# A minibinder against a PTS EIIB type-3 domain

The starting design is a 94-residue minibinder that lays its β-sheet against a PTS EIIB type-3 domain-containing protein from Bacillota.

Target sequence: MNVLLVCQAGMSTAILCKKISEVAEKAGQSLHIEAVGLEKVGPKSQAKQLVMLAPQVRYAVPNVRKEVPAKIPIMVINSTDFGLMNAEGVYQNMMTVVESRK

Starting design: RSLEERVKKHLEVILKFAKENGIEIEEYRLEAHPFKDKEGNKKLAIILTFRKKGEKSMDATNEFHLTIDENDNIKSLALYEFDKNGVAKFIKEQ

Computed backbone of the complex, before any changes:
């Protein structure tokens, strides 16, 4: 499963992404997360199954929706989960969103 | 034209839109986020997060999103509801 994470320029999401990938590995789910800034979201979303926004960029949801193919779901990561590095919570929400799209 | 003055002017736009759509706001908070779109155009996102009459708390599930350009032209104004998984459900648009 290929996922795009949209964050602010210069924001480090490496620890959260690593933790989410570890949760996915334990669950037997193939997962690849690519992190980008707002300016690259359109071109980078084309082959993704999910676009996630860091809570700090949720103001850009209308712009991101316009640039991302309509078939691809968009979610905003819960701010508490993001701040606490709750990768299990983020992973569960990701899977719910991807599966509900069916 | 300060950020505060732009936000204050456009709060009235959001509240008018809410009234026109029968949305009764009990309490709210505002955020303002300058950003650039993919073409480099400067934009300002103004978010009004609110609690409806009858709701017990300001859960971050109800948001008006207003986007204006550097000349204060409205580019979008919409009401979103976010579900527990973070998916924005589009409710109304001007």

The binder's H33, F35, A45 and I47 gather around target Y59, while its E31 and E63 form salt bridges with target R58. Further across the sheet, binder Y80 and F82 cover target P62, V61 and V76, and the fifth strand hydrogen-bonds to the target's backbone.

Every structure here, and every gain, loss or tie, is computed rather than measured. Each mutant carries a replacement in the template, the best binder so far.

## 1. K38->R

Q: Binder K38, in a loop, touches target E67. Is K38->R tolerated without loss of affinity?

A: Yes, predicted affinity is about unchanged, and the template keeps K38. Arginine touches target E67 and P43, and binder F35 reaches target N63. The conserved positive charge may explain the tie.

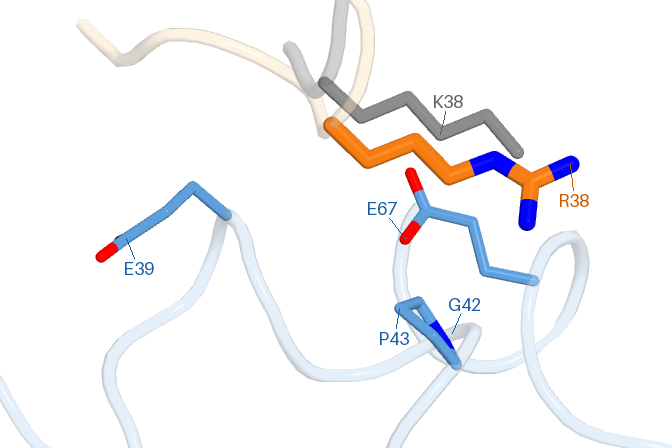
K38->R, with the old side chain gray, the new one orange, and target E39, P43 and E67 blue. In every panel, a dashed line is a polar contact in that particular model; the text follows the consensus of the predictions, so the two can differ.

## 2. F82->S

Q: Binder F82, on strand 4, rests against target V61 and V76. Does F82->S reduce the binder's hold?

A: Yes, the predicted hold is reduced, so F82 stays. The mutant cannot be placed reliably on the target. Small, polar serine probably leaves the valines uncovered.

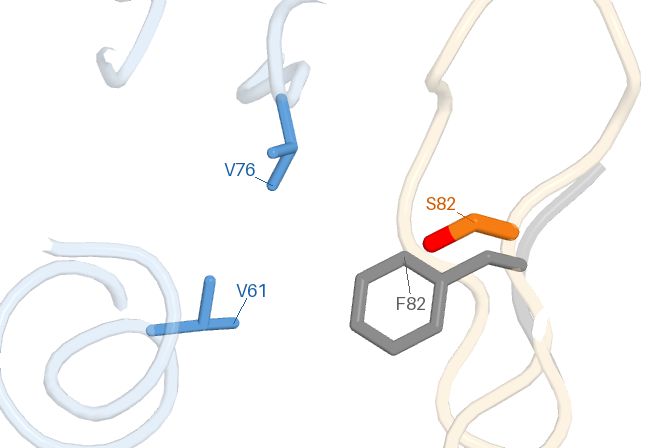
F82->S beside target V61 and V76.

## 3. H33->Y

Q: Binder H33, on strand 1, lies against target Y59. For binding, is H33->Y an upgrade or a downgrade?

A: A predicted upgrade, and the mutant becomes the template. Tyrosine keeps the Y59 contact and hydrogen-bonds to target R58, which binder I47 now touches too. Its ring and hydroxyl likely let it serve both target residues at once.

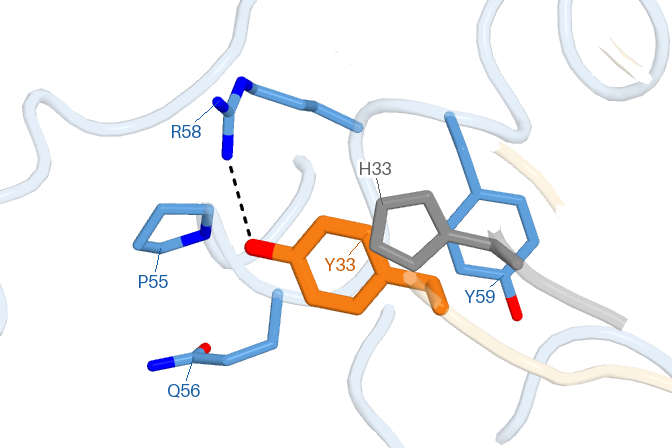
H33->Y beside target P55, Q56, R58 and Y59.

## 4. E63->V

Q: Binder E63, on strand 3, lies along target R58 and forms a salt bridge with it. Is E63->V tolerated without loss of affinity?

A: No, predicted affinity falls sharply, and E63 stays. No dependable binding arrangement emerges, plausibly because short, uncharged valine cannot pair with the arginine.

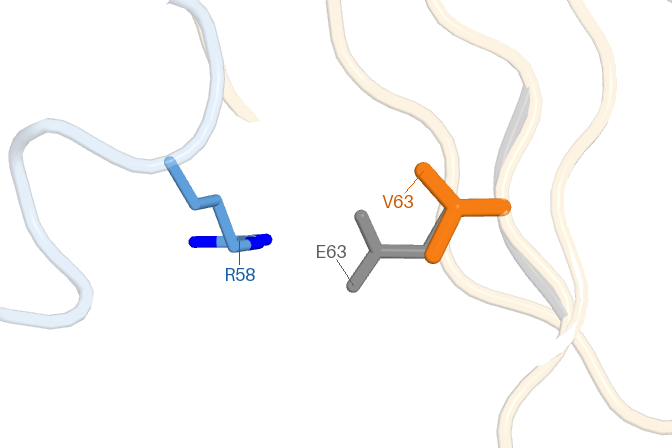
E63->V laid onto the earlier design's pose, beside target R58.

## 5. E63->F

Q: Does E63->F, which gives that same partner of target R58 an aromatic ring, loosen the binder's hold?

A: Yes, the modelled hold is far weaker, and the template is unchanged. The mutant's position is uncertain. Rings can stack against arginine, but here that seems a poor substitute for a negative charge.

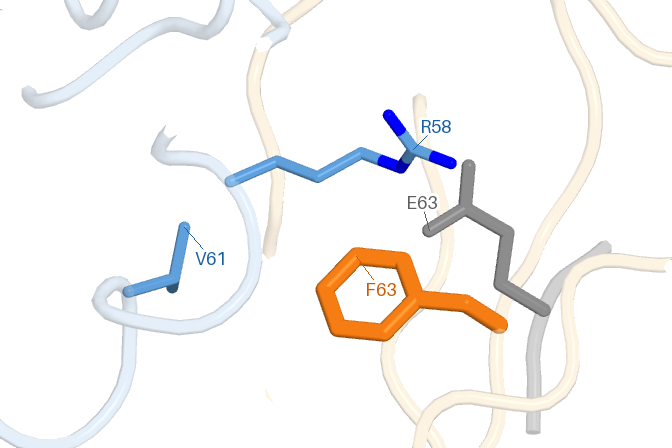
E63->F beside target R58 and V61.

## 6. A45->G

Q: Binder A45, on strand 2, touches target Y59. Is A45->G an upgrade or a downgrade for binding?

A: A large predicted downgrade, so A45 remains. The complex cannot be modelled with confidence. Glycine removes the methyl group that meets Y59 and makes the strand more flexible, and either could contribute.

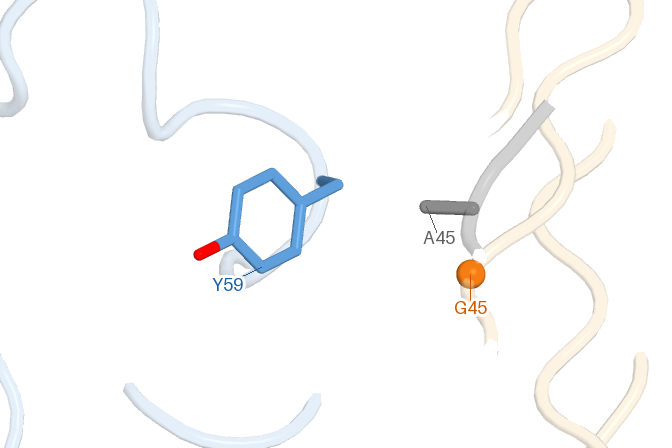
A45->G beside target Y59.

## 7. N85->G

Q: Binder N85, in a loop, contacts N93, T96 and V97 on a target helix. Is N85->G tolerated without loss of affinity?

A: Yes, computed affinity is about the same, and the template keeps N85. Glycine only grazes target M75, V76, N93 and V97, so the tie suggests that the asparagine side chain contributes little.

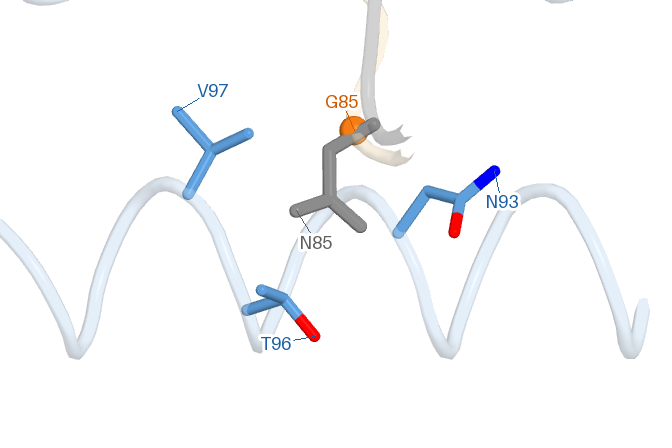
N85->G beside target N93, T96 and V97.

## 8. E63->D

Q: Binder E63 both touches target R58 and pairs with its charge. Does E63->D reduce the binder's hold?

A: Yes, the predicted hold is greatly reduced, and E63 stays. The mutant has no reliable placement. Aspartate keeps the charge but is one carbon shorter, so reach appears to matter in this template.

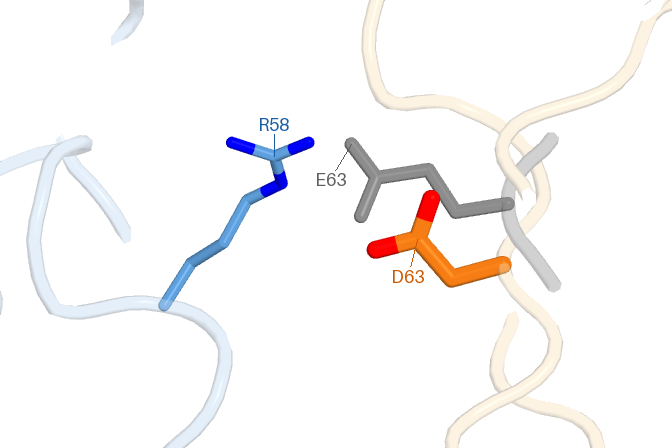
E63->D beside target R58.

## 9. E31->L

Q: Binder E31, on strand 1, also forms a salt bridge with target R58. For binding, is E31->L an upgrade or a downgrade?

A: A steep predicted downgrade, so E31 is kept. Where the mutant sits is unclear. Leucine cannot form the salt bridge, and binder E63 apparently does not make up for it.

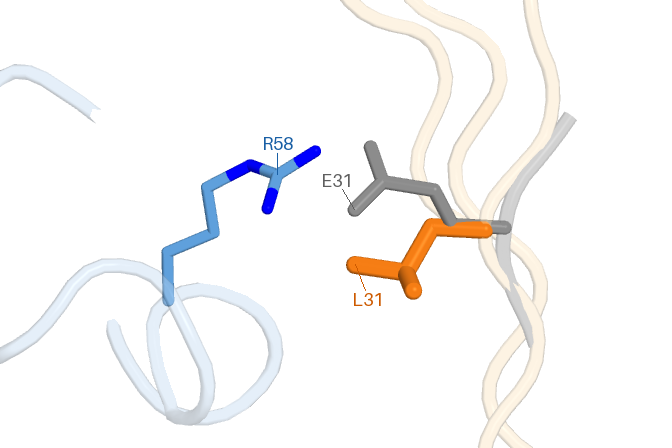
E31->L laid onto the earlier design's pose, beside target R58.

## 10. F82->L

Q: In the current template, binder F82 leans on target V76. Is F82->L tolerated without loss of affinity?

A: No, much of the predicted affinity is lost, and F82 remains. No trustworthy complex results. Since serine and hydrophobic leucine both fall short, the site probably needs the ring's size or flat shape.

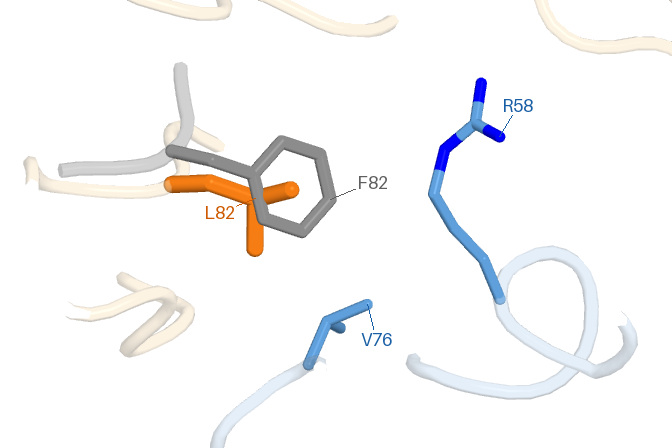
F82->L beside target R58 and V76.

## 11. N85->W

Q: Binder N85 meets target N93, T96 and V97. Does N85->W weaken the binder's hold?

A: No, the predicted hold becomes firmer, and this is the new template. Tryptophan lies against target N93 and T96. Binder K38, H65 and Y80 gain contacts with target E39, P62 and V61, respectively, while binder E63 loses its packing against target R58. The broad ring may cover the helix better, or the benefit may come from these wider shifts.

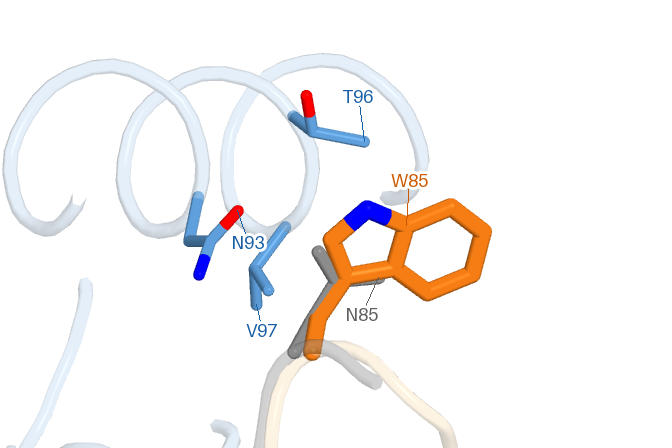
N85->W beside target N93, T96 and V97.

## 12. F35->V

Q: Binder F35, on strand 1, sits against target Y59. Is F35->V an upgrade or a downgrade for binding?

A: A large computed downgrade, so F35 stays. Valine still touches Y59, but binder K38 loses target E39, and a backbone hydrogen bond between binder A88 and target I74 disappears. The larger ring may help seat the whole sheet.

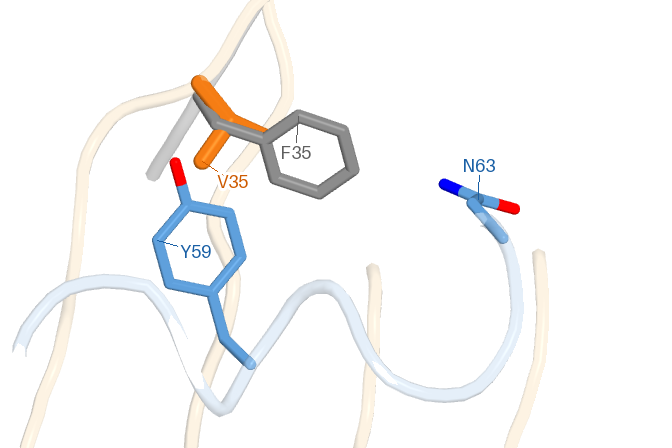
F35->V beside target Y59 and N63.

## 13. H65->F

Q: Binder H65, on strand 3, touches target P62. Is H65->F tolerated without loss of affinity?

A: Yes, and predicted affinity even improves greatly, making this mutant the template. Phenylalanine contacts target Y59, V61 and P62. Binder T49 gains a hydrogen bond to target R58, and binder Y80 reaches target R65. A nonpolar ring likely suits this hydrophobic patch better than polar histidine.

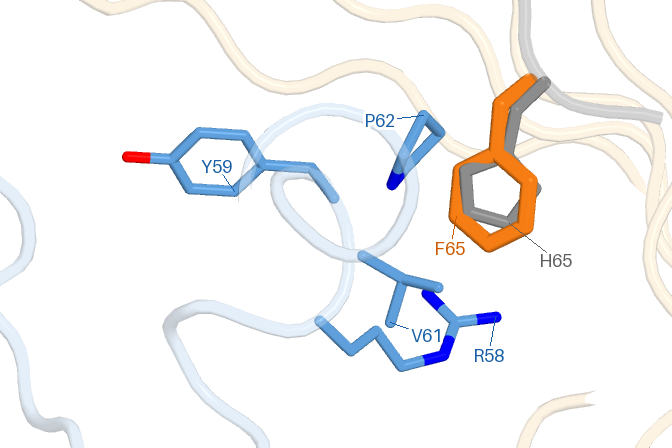
H65->F beside target R58, Y59, V61 and P62.

## 14. G86->M

Q: Binder G86, on strand 5, shares a backbone hydrogen bond with target V76. Does G86->M reduce the binder's hold?

A: Yes, the expected hold is far weaker, so G86 is kept. The mutant finds no convincing position. A side chain here may crowd the paired strands or disfavor a backbone shape that glycine allows.

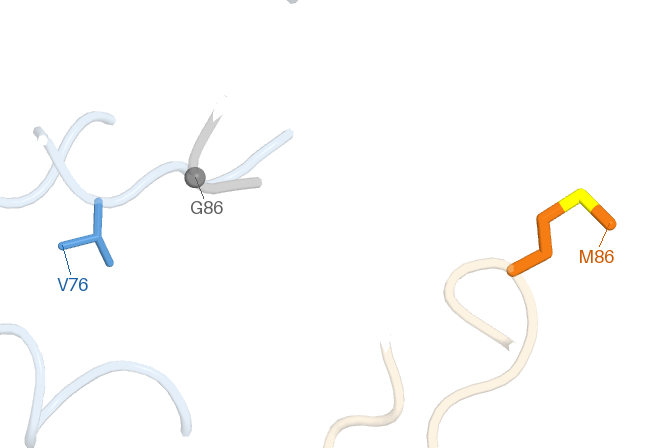
G86->M laid onto the earlier design's pose, beside target V76.

## 15. E63->D

Q: Binder E63 still forms its salt bridge with target R58, in a template now carrying W85 and F65. Is E63->D an upgrade or a downgrade here?

A: Neither; it is a predicted sideways move, and E63 stays. Aspartate keeps the salt bridge, though binder Y33 loses its hydrogen bond to R58. The same replacement is very costly in mutant 8, so improved packing elsewhere may now compensate for the shorter reach.

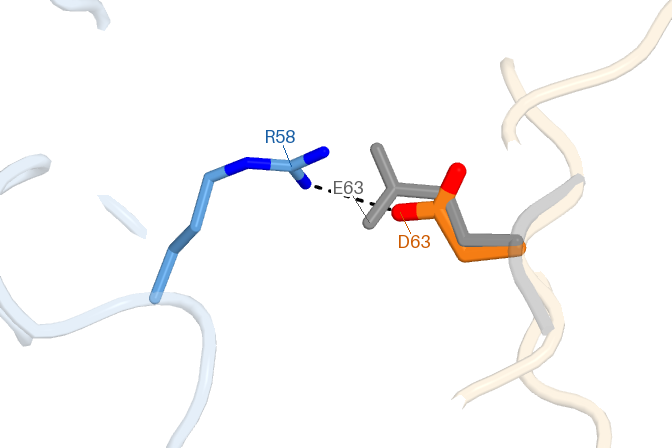
E63->D beside target R58.

## 16. W85->P

Q: Binder W85 now covers target N93, T96 and V97. Is W85->P tolerated without loss of affinity?

A: No, predicted affinity drops steeply, and W85 remains. The bound arrangement is uncertain. Because glycine is tolerated here in an earlier template, proline's rigid backbone may be as much to blame as the missing ring.

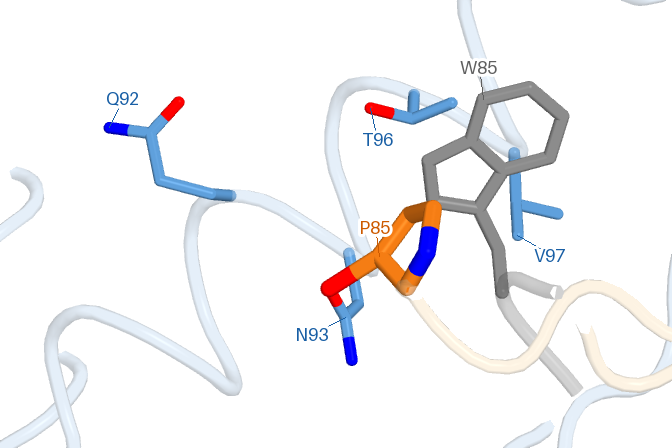
W85->P beside target Q92, N93, T96 and V97.

## What this target wants from a binder

The best design is mutant 13, which carries H33->Y, N85->W and H65->F. It is predicted to bind far better than the start, and its interface is modelled with confidence.

Final design: RSLEERVKKHLEVILKFAKENGIEIEEYRLEAYPFKDKEGNKKLAIILTFRKKGEKSMDATNEFFLTIDENDNIKSLALYEFDKWGVAKFIKEQ

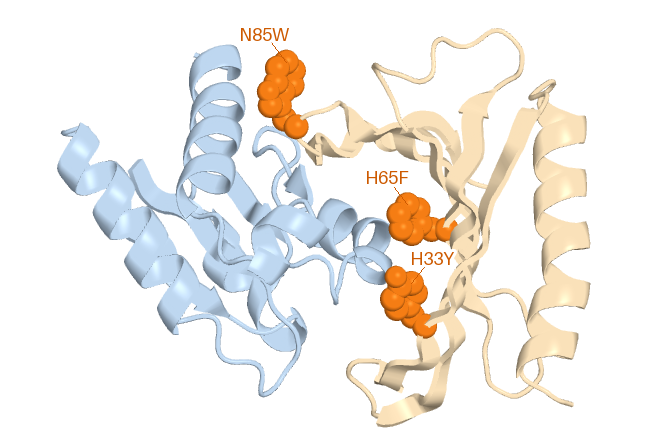
The final complex, with the target pale blue, the binder pale orange and side chains that differ from the start as orange spheres.

Around target R58, the predictions favor acidic side chains at binder positions 31 and 63, supported by a hydrogen-bonding tyrosine at 33. Glutamate is the safer choice at 63, since aspartate is tolerated only in the later template.

Over target Y59, V61, P62 and V76, they favor phenylalanines at binder positions 35, 65 and 82, with alanine at 45. At the sheet's edge, they favor tryptophan at binder position 85 against the target helix, and glycine at 86 where the backbones pair.

The changes to avoid, by these predictions, are removing either acid's charge, shrinking the side chains at 35, 45 or 82, placing proline at 85 and adding bulk at 86.